Computed Variants of a Nanobody Against a MerR-Family Regulator

The target is a DNA-binding transcriptional regulator of the MerR family from Bacillales, possibly a single domain of it.

Target sequence: MKIGELSRRTGASIRSLRYYEAQGLIAPLRESNGYREYSPMAEDQVRTIRFYLQLGLTTEQIAGFLNCVLSRPETFCTEVLPVYESKLADIEAQIAQLKRIRDNLVDRISSFRGESEQGEGVSTRDERSERYEF

Starting nanobody, numbered sequentially along the chain: QVQLVESGGGLVQAGGSLRLSCAASRSILIFEFMGWYRQAPGKQRELVADIFIDGGTMYADSVKGRFTIARDNAKNTAYLQMNSLKPEDTAVYYCNAETLSPRPIELWGQGTQVTVSS

Predicted structure:
Amino acid sequence: MKIGELSRRTGASIRSLRYYEAQGLIAPLRESNGYREYSPMAEDQVRTIRFYLQLGLTTEQIAGFLNCVLSRPETFCTEVLPVYESKLADIEAQIAQLKRIRDNLVDRISSFRGESEQGEGVSTRDERSERYEF
Amino acid sequence: QVQLVESGGGLVQAGGSLRLSCAASRSILIFEFMGWYRQAPGKQRELVADIFIDGGTMYADSVKGRFTIARDNAKNTAYLQMNSLKPEDTAVYYCNAETLSPRPIELWGQGTQVTVSS
Repeated sequence: MKIGELSRRTGASIRSLRYYEAQGLIAPLRESNGYREYSPMAEDQVRTIRFYLQLGLTTEQIAGFLNCVLSRPETFCTEVLPVYESKLADIEAQIAQLKRIRDNLVDRISSFRGESEQGEGVSTRDERSERYEF
Repeated sequence: QVQLVESGGGLVQAGGSLRLSCAASRSILIFEFMGWYRQAPGKQRELVADIFIDGGTMYADSVKGRFTIARDNAKNTAYLQMNSLKPEDTAVYYCNAETLSPRPIELWGQGTQVTVSS
């Protein structure tokens, strides 16, 4: 199929497809007549690449296991789990940092409104903390 | 609604430098790529540079070695550093981005003029 049809079938833009090719994740069968031609396998490759990109993996990481997950169940591809665990650890670290920032802001805001104005910190502070959303 | 706002355009002498900025109104981590197109009067719009979510870059041949694209996720901003500018680089430069989703959404800035005098 031509690159335009591959784009339509997968939802990936031509810019994205050319990037995946430049990264070695997909390859055309031939470039005769100045046009790229892709096998039907390319549709599955692109869908799989985009799935892992949406999880926050890099094209370099995806390249390490793409052929395996296309031909076997993911759980049989031993390179996948360490990548997932590393990504999850990164996400958990970011969540912890955002929670610390939120707590700091709640404390700063409460010093403008709760503790300095009312003198009834226990009741007001507890309600104020519970109402603050992220 | 995500908005893209360009800045940093202007008039510069040949051989000079400019740095374009494209600020997004929310996290740029939703984009598979951000990039720059340019359009000179009477010409078709052409891709200049892309930066992808994983940090990979692609450049038009006419700007390779002279232009550098970068992103700052904390500031939700992409930058185009333009060095060794030529009169041929004179154009309106448009920031562009596309979401990483099953149905990608493409976004455009309003454009910023870059004029390179000889």

The structures and the effects on binding described here are all a prediction model's estimates, plausible perhaps, but never measured.

1. I53Q, G56A and S101G, binder against the target: a predicted regression from the baseline, which stays as it is. I53 and G56 lie in CDR2, S101 in CDR3. In the baseline, I53 has no steady contact and G56 only grazes the target's Y19, while the backbone of S101 hydrogen-bonds to the target's R50. After the change, Q53 lightly touches L53 of the target, A56 packs against Y19, and G101 keeps the backbone bond. These contacts do not explain the loss, and the three mutations cannot be separated.

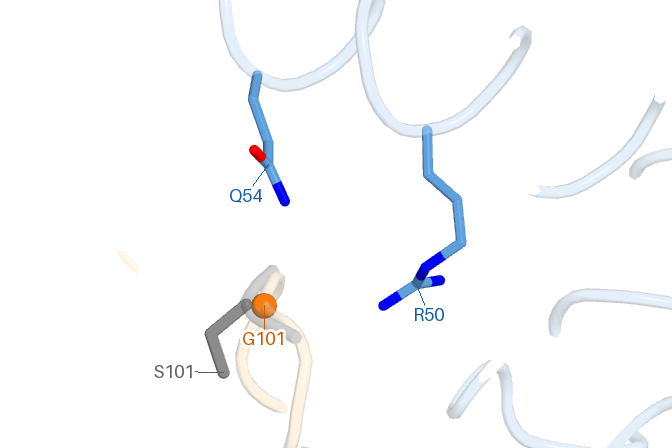
Close-up of S101G with the target's R50 and Q54; the old side chain is gray, the new one orange and the target's residues blue. Here and below, any dashes link polar atoms that lie close in one sampled model; the text follows the consensus of the predictions, so the two can differ.

2. What happens to binding with E32D is that it is predicted to go down sharply, so the mutation is dropped. E32, in CDR1, hydrogen-bonds to the target's S16 and Y20 and forms a salt bridge with its R50. D32 makes no steady contact at all. The pose shifts: the binder's F33 now packs on S16 and Y19 and its F52 on L53, while its Y37 loses R15 and its D54 no longer packs on Y19. Aspartate carries the same charge on a shorter side chain, so the likely problem is reach.

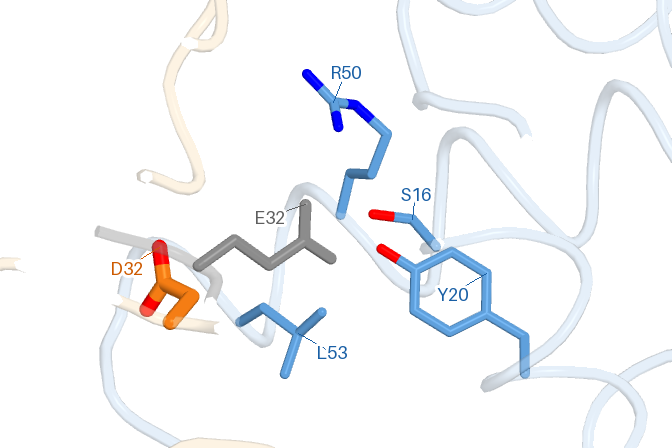
Close-up of E32D with the target's S16, Y20, R50 and L53.

3. Binding of the binder after F52G is predicted to be worse than that of the baseline, and F52 is kept. This CDR2 phenylalanine packs on the target's Y19, whereas G52 only brushes it. Elsewhere, the binder's F33 gains packing on S16 and Y19, but its Y37 loses both its hydrogen bond to R15 and its packing there, and its D54 stops packing on Y19. Glycine has no side chain to offer an aromatic partner, which probably accounts for part of the loss.

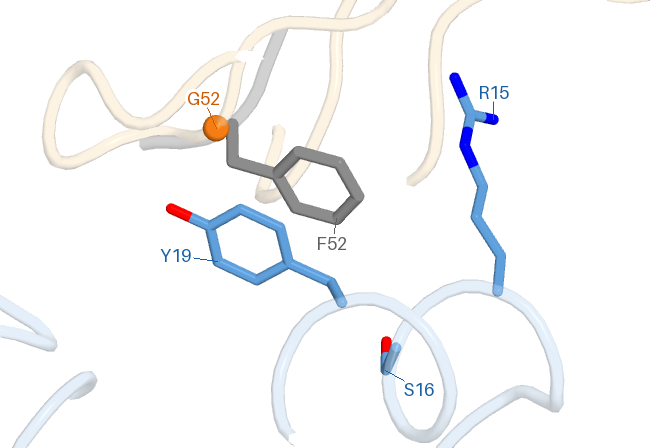
Close-up of F52G with the target's R15, S16 and Y19.

4. With P102L, the hold of the binder on the target is predicted to loosen, and the baseline is unchanged. P102 sits in CDR3 and lies only lightly against the target's G11 and Q54. L102 is just as marginal, touching T10 and G11 instead. One weak set of contacts replaces another, so the contacts give no clear reason for the result.

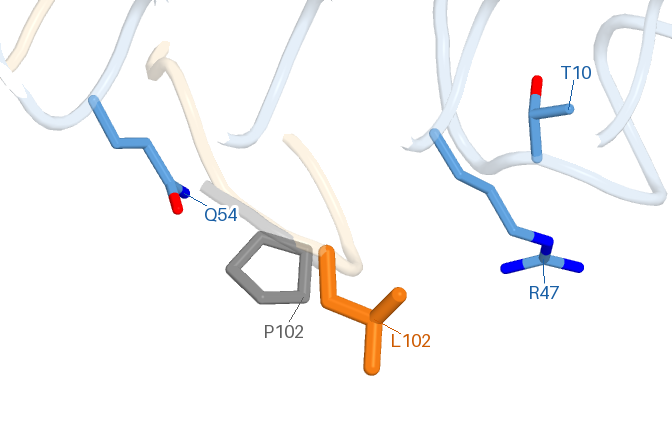
Close-up of P102L with the target's T10, R47 and Q54.

5. I30S, G56A and L100D, binder against the target: a large predicted regression from the baseline, and none of the three is kept. I30, in CDR1, has no steady contact to lose, and G56 in CDR2 only skims the target's Y19. L100, in CDR3, packs on the target's L53 and Q54. The model finds no reliable placement for this variant, so there are no new contacts to compare. Exchanging a nonpolar leucine for a charged aspartate beside L53 may contribute, though the mutations are not tested apart here.

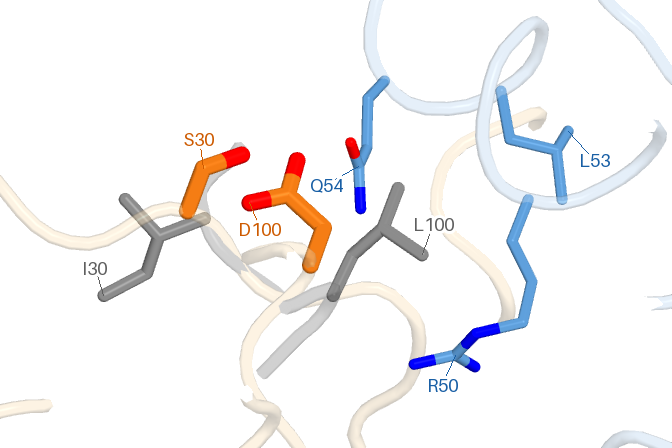
Close-up of L100D and I30S with the target's R50, L53 and Q54.

6. What happens to binding with E32H, S101Q and P104Y together is that it is predicted to fall steeply; the baseline stands. H32 gives up the bonds of E32 to the target's S16, Y20 and R50 and merely grazes L53. Q101 loses the backbone hydrogen bond to R50, keeping light touches on G11, R50 and Q54. Y104, in CDR3, does gain: where P104 packs on G11, the tyrosine forms a backbone-to-backbone hydrogen bond with G11 and packs on A12 and S13. The binder's F33 also gains packing on S16 and its E98 a salt bridge with R15, while its D54 loses packing on Y19. Losing the acidic group that pairs with R50 is a plausible main cost, but the combination does not prove it.

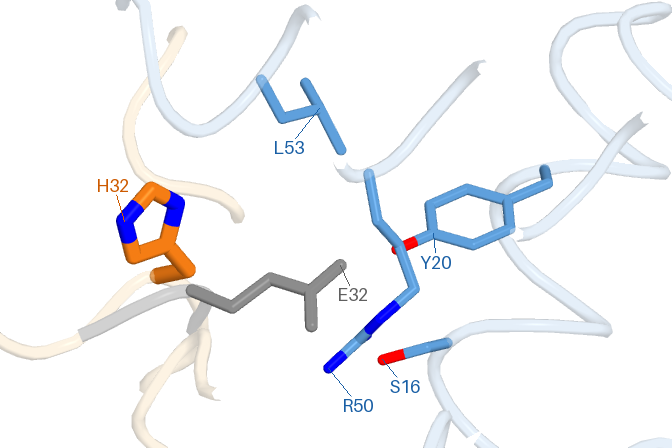
Close-up of E32H with the target's S16, Y20, R50 and L53.

7. Binding of the binder after F52L is predicted to be far worse than that of the baseline, so F52 remains. L52 still packs on the target's Y19. Around it, the binder's F33 gains packing on S16 and its E98 a hydrogen bond to S16, but its Y37 loses its contacts with R15 and its D54 its packing on Y19. Leucine is nonpolar but not aromatic, which may matter beside a tyrosine. That cannot be the whole story, since glycine at this position is predicted to do less harm.

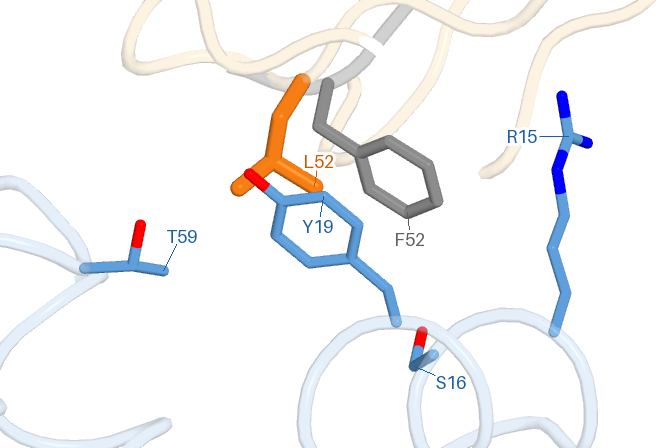
Close-up of F52L with the target's R15, S16, Y19 and T59.

8. With S101N, the hold of the binder on the target is expected to loosen, and S101 stays. The backbone of S101 hydrogen-bonds to the target's R50; in N101 that bond is gone, leaving slight touches on R50 and Q54. The binder's F33 gains packing on S16, while its D54 loses packing on Y19. Because the lost bond belongs to the backbone, the larger side chain may be disturbing how the loop sits.

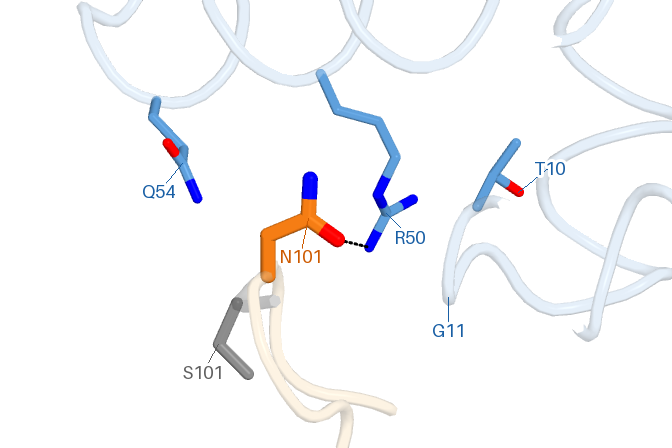
Close-up of S101N with the target's T10, G11, R50 and Q54.

9. D50S, binder against the target: a predicted improvement on the baseline. The mutation is carried forward, and the variant becomes the new baseline. D50, in CDR2, forms a salt bridge with the target's R15; S50 replaces it with a hydrogen bond to the same residue. The binder's F33 now also packs on S13 and its F52 on R15, while its E98 loses a hydrogen bond to S13 and its P104 its packing on G11. The smaller, uncharged serine may leave more of R15 available to the neighboring aromatic F52.

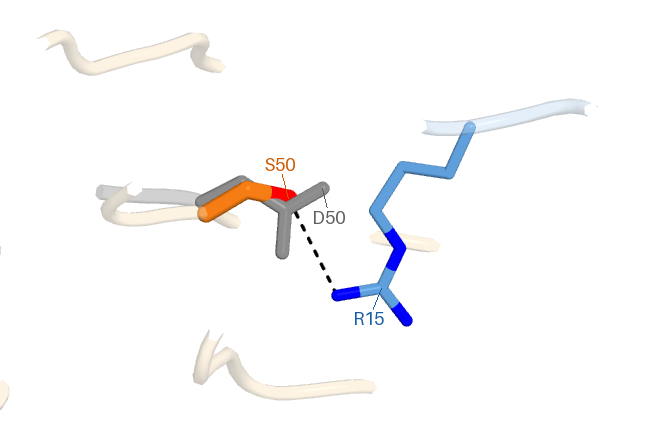
Close-up of D50S with the target's R15.

10. What happens to binding with S50D, L100D and S101G together is that it is predicted to go down, and S50, L100 and S101 are retained. D50 regains its salt bridge with the target's R15. D100 swaps packing on L53 and Q54 for a salt bridge with R50 and side-chain hydrogen bonds to S16 and to the backbone of S13. The backbone of G101 bonds to the backbones of G11 and S13 rather than to R50. The pose shifts, however, and the binder's E32 loses S16, Y20 and R50 altogether, while its F33 gains packing on S16 and Y19 and its F52 on L53. D100 appears to take over the arginine that E32 otherwise holds, so one acidic contact replaces another.

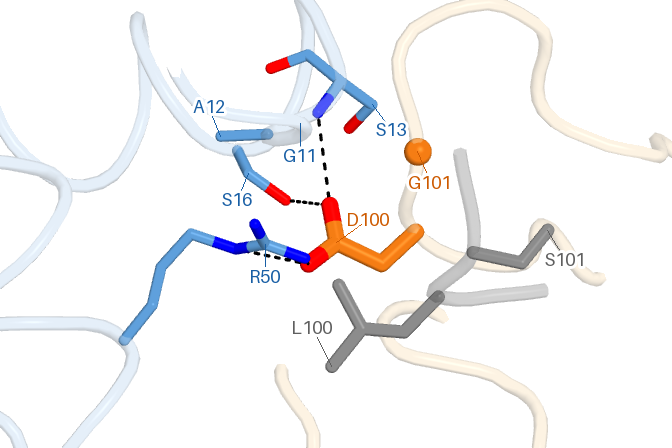
Close-up of L100D and S101G, with the old binder laid onto the new pose, and the target's G11, A12, S13, S16 and R50.

11. Binding of the binder after F52I, I53L and G56M is predicted to be far worse than that of the baseline, which is kept. F52 packs on the target's R15 and Y19, whereas I53 and G56 only graze L53 and Y19 respectively. The variant yields no trustworthy pose, so its new contacts are unknown. Replacing an aromatic ring with isoleucine is one likely cost, but the three mutations are not separated.

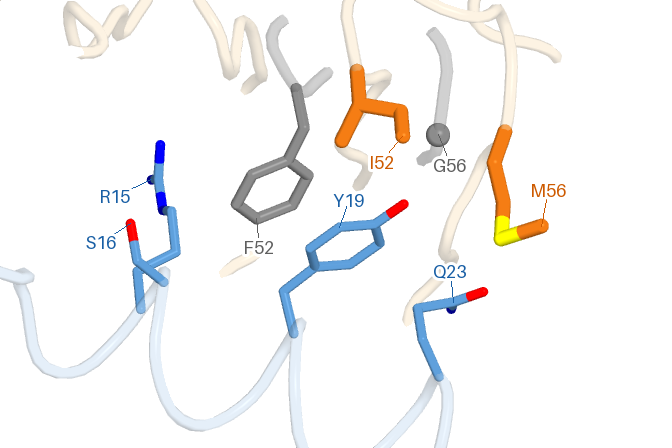
Close-up of F52I and G56M with the target's R15, S16, Y19 and Q23.

12. With E32K, the hold of the binder on the target is predicted to loosen greatly, and E32 stays. The glutamate's salt bridge with the target's R50 and its hydrogen bonds to S16 and Y20 are all at stake. No dependable placement emerges for K32. Lysine reverses the charge, so it would be expected to repel R50 instead of pairing with it.

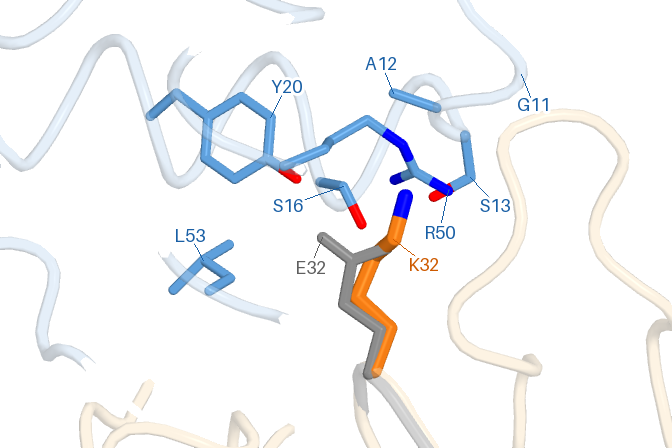
Close-up of E32K, with the variant laid onto the earlier design's pose, and the target's G11, A12, S13, S16, Y20, R50 and L53.

13. F52L, now tested alongside S50, binder against the target: a large predicted regression from the baseline, and it is not kept. In this baseline F52 packs on both R15 and Y19 of the target. With L52 the model no longer places the binder reliably. The loss of the aromatic ring is again a reasonable suspect, although no new contacts are available to confirm it.

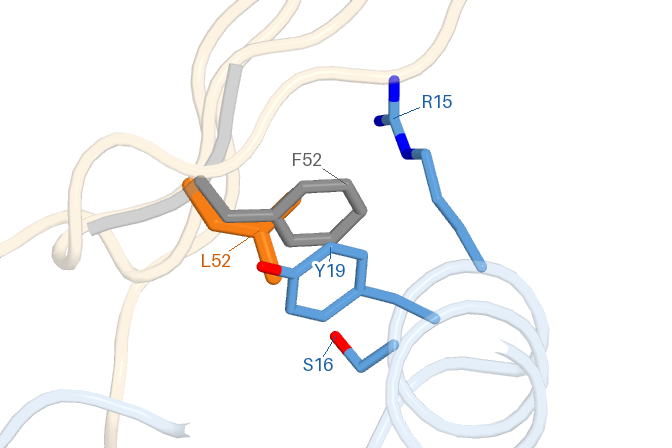
Close-up of F52L with the target's R15, S16 and Y19.

14. What happens to binding with D54F is that it is predicted to drop severely, so D54 is retained. This CDR2 aspartate hydrogen-bonds to the target's Y19 and T59, including the backbone of T59, and packs on Y19 and T58. The model gives no credible pose for F54. Phenylalanine's side chain cannot form those conventional hydrogen bonds, which probably explains much of the loss.

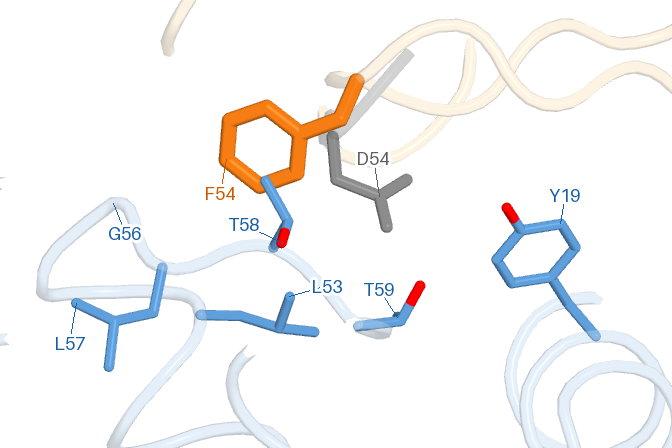
Close-up of D54F with the target's Y19, L53, G56, L57, T58 and T59.

15. Binding of the binder after F33Y, N96D and P102N is predicted to be better than that of the baseline. All three mutations are carried forward into a new baseline. In CDR1, Y33 keeps F33's packing on the target's R15 but not that on S13. In CDR3, N96 hydrogen-bonds to R15, and D96 forms a salt bridge with it; N102 grazes Q54 much as P102 does. The added negative charge facing R15 is the clearest candidate for the gain, but no variant isolates it.

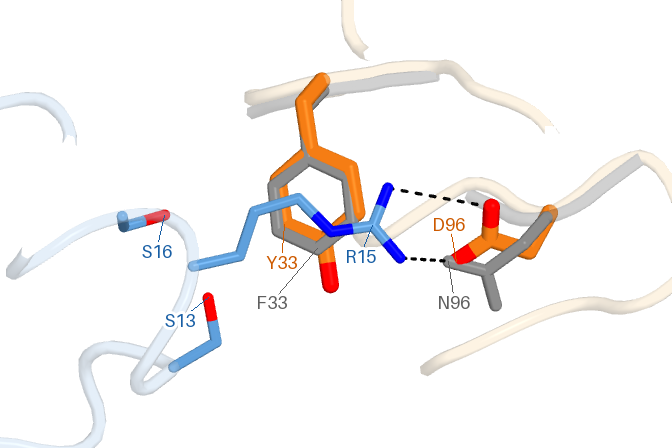
Close-up of F33Y and N96D with the target's S13, R15 and S16.

16. With Y33F, F52W and D96N, the hold of the binder on the target is predicted to loosen greatly, and the baseline stays as it is. F33 still packs on the target's R15, and N96 returns to a hydrogen bond in place of the salt bridge. W52 packs on R15, Y19 and also S16. The binder's E98 and E106 gain salt bridges with R15, but its Y37 and L47 lose their packing there and its S50 its hydrogen bond. The larger tryptophan may crowd the other residues around R15, though the two reversions could equally contribute.

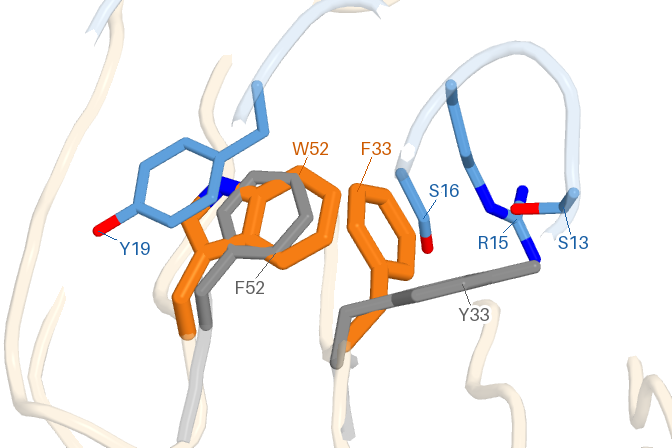
Close-up of F52W and Y33F with the target's S13, R15, S16 and Y19.

The best predicted design is therefore the starting nanobody with F33Y, D50S, N96D and P102N.

Final sequence: QVQLVESGGGLVQAGGSLRLSCAASRSILIFEYMGWYRQAPGKQRELVASIFIDGGTMYADSVKGRFTIARDNAKNTAYLQMNSLKPEDTAVYYCDAETLSNRPIELWGQGTQVTVSS

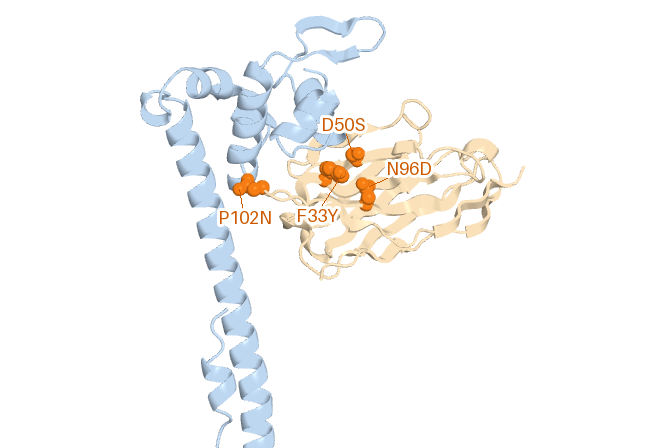
The whole final complex, with the target pale blue, the binder pale orange and the side chains that differ from the start shown as orange spheres.

The predictions favor a binder that meets this target's R50 with a glutamate at position 32. Aspartate and lysine there are each predicted to cost a great deal, as is histidine in combination, so both charge and length seem to matter. Around the target's R15, they favor a small polar serine at 50, with an aromatic residue at 33 and an acidic one at 96; the last two are supported only as part of a group. Position 52 calls for phenylalanine against R15 and Y19. Glycine and leucine fare worse alone, and isoleucine and tryptophan do so in combination. At 54, aspartate suits Y19 and T59, and phenylalanine does not. Position 101 appears best left as serine: asparagine loses the backbone bond to R50, and glycine, though it can keep that bond, appears only in losing combinations. Leucine at 100 suits L53 and Q54, while aspartate there fares worse in both combinations tried. Position 102 makes only light contact: leucine is unfavorable, and asparagine is accepted within a favorable group. What to avoid, then, is shortening or reversing the charge at 32, replacing the phenylalanine at 52, and giving up the hydrogen bonds at 54.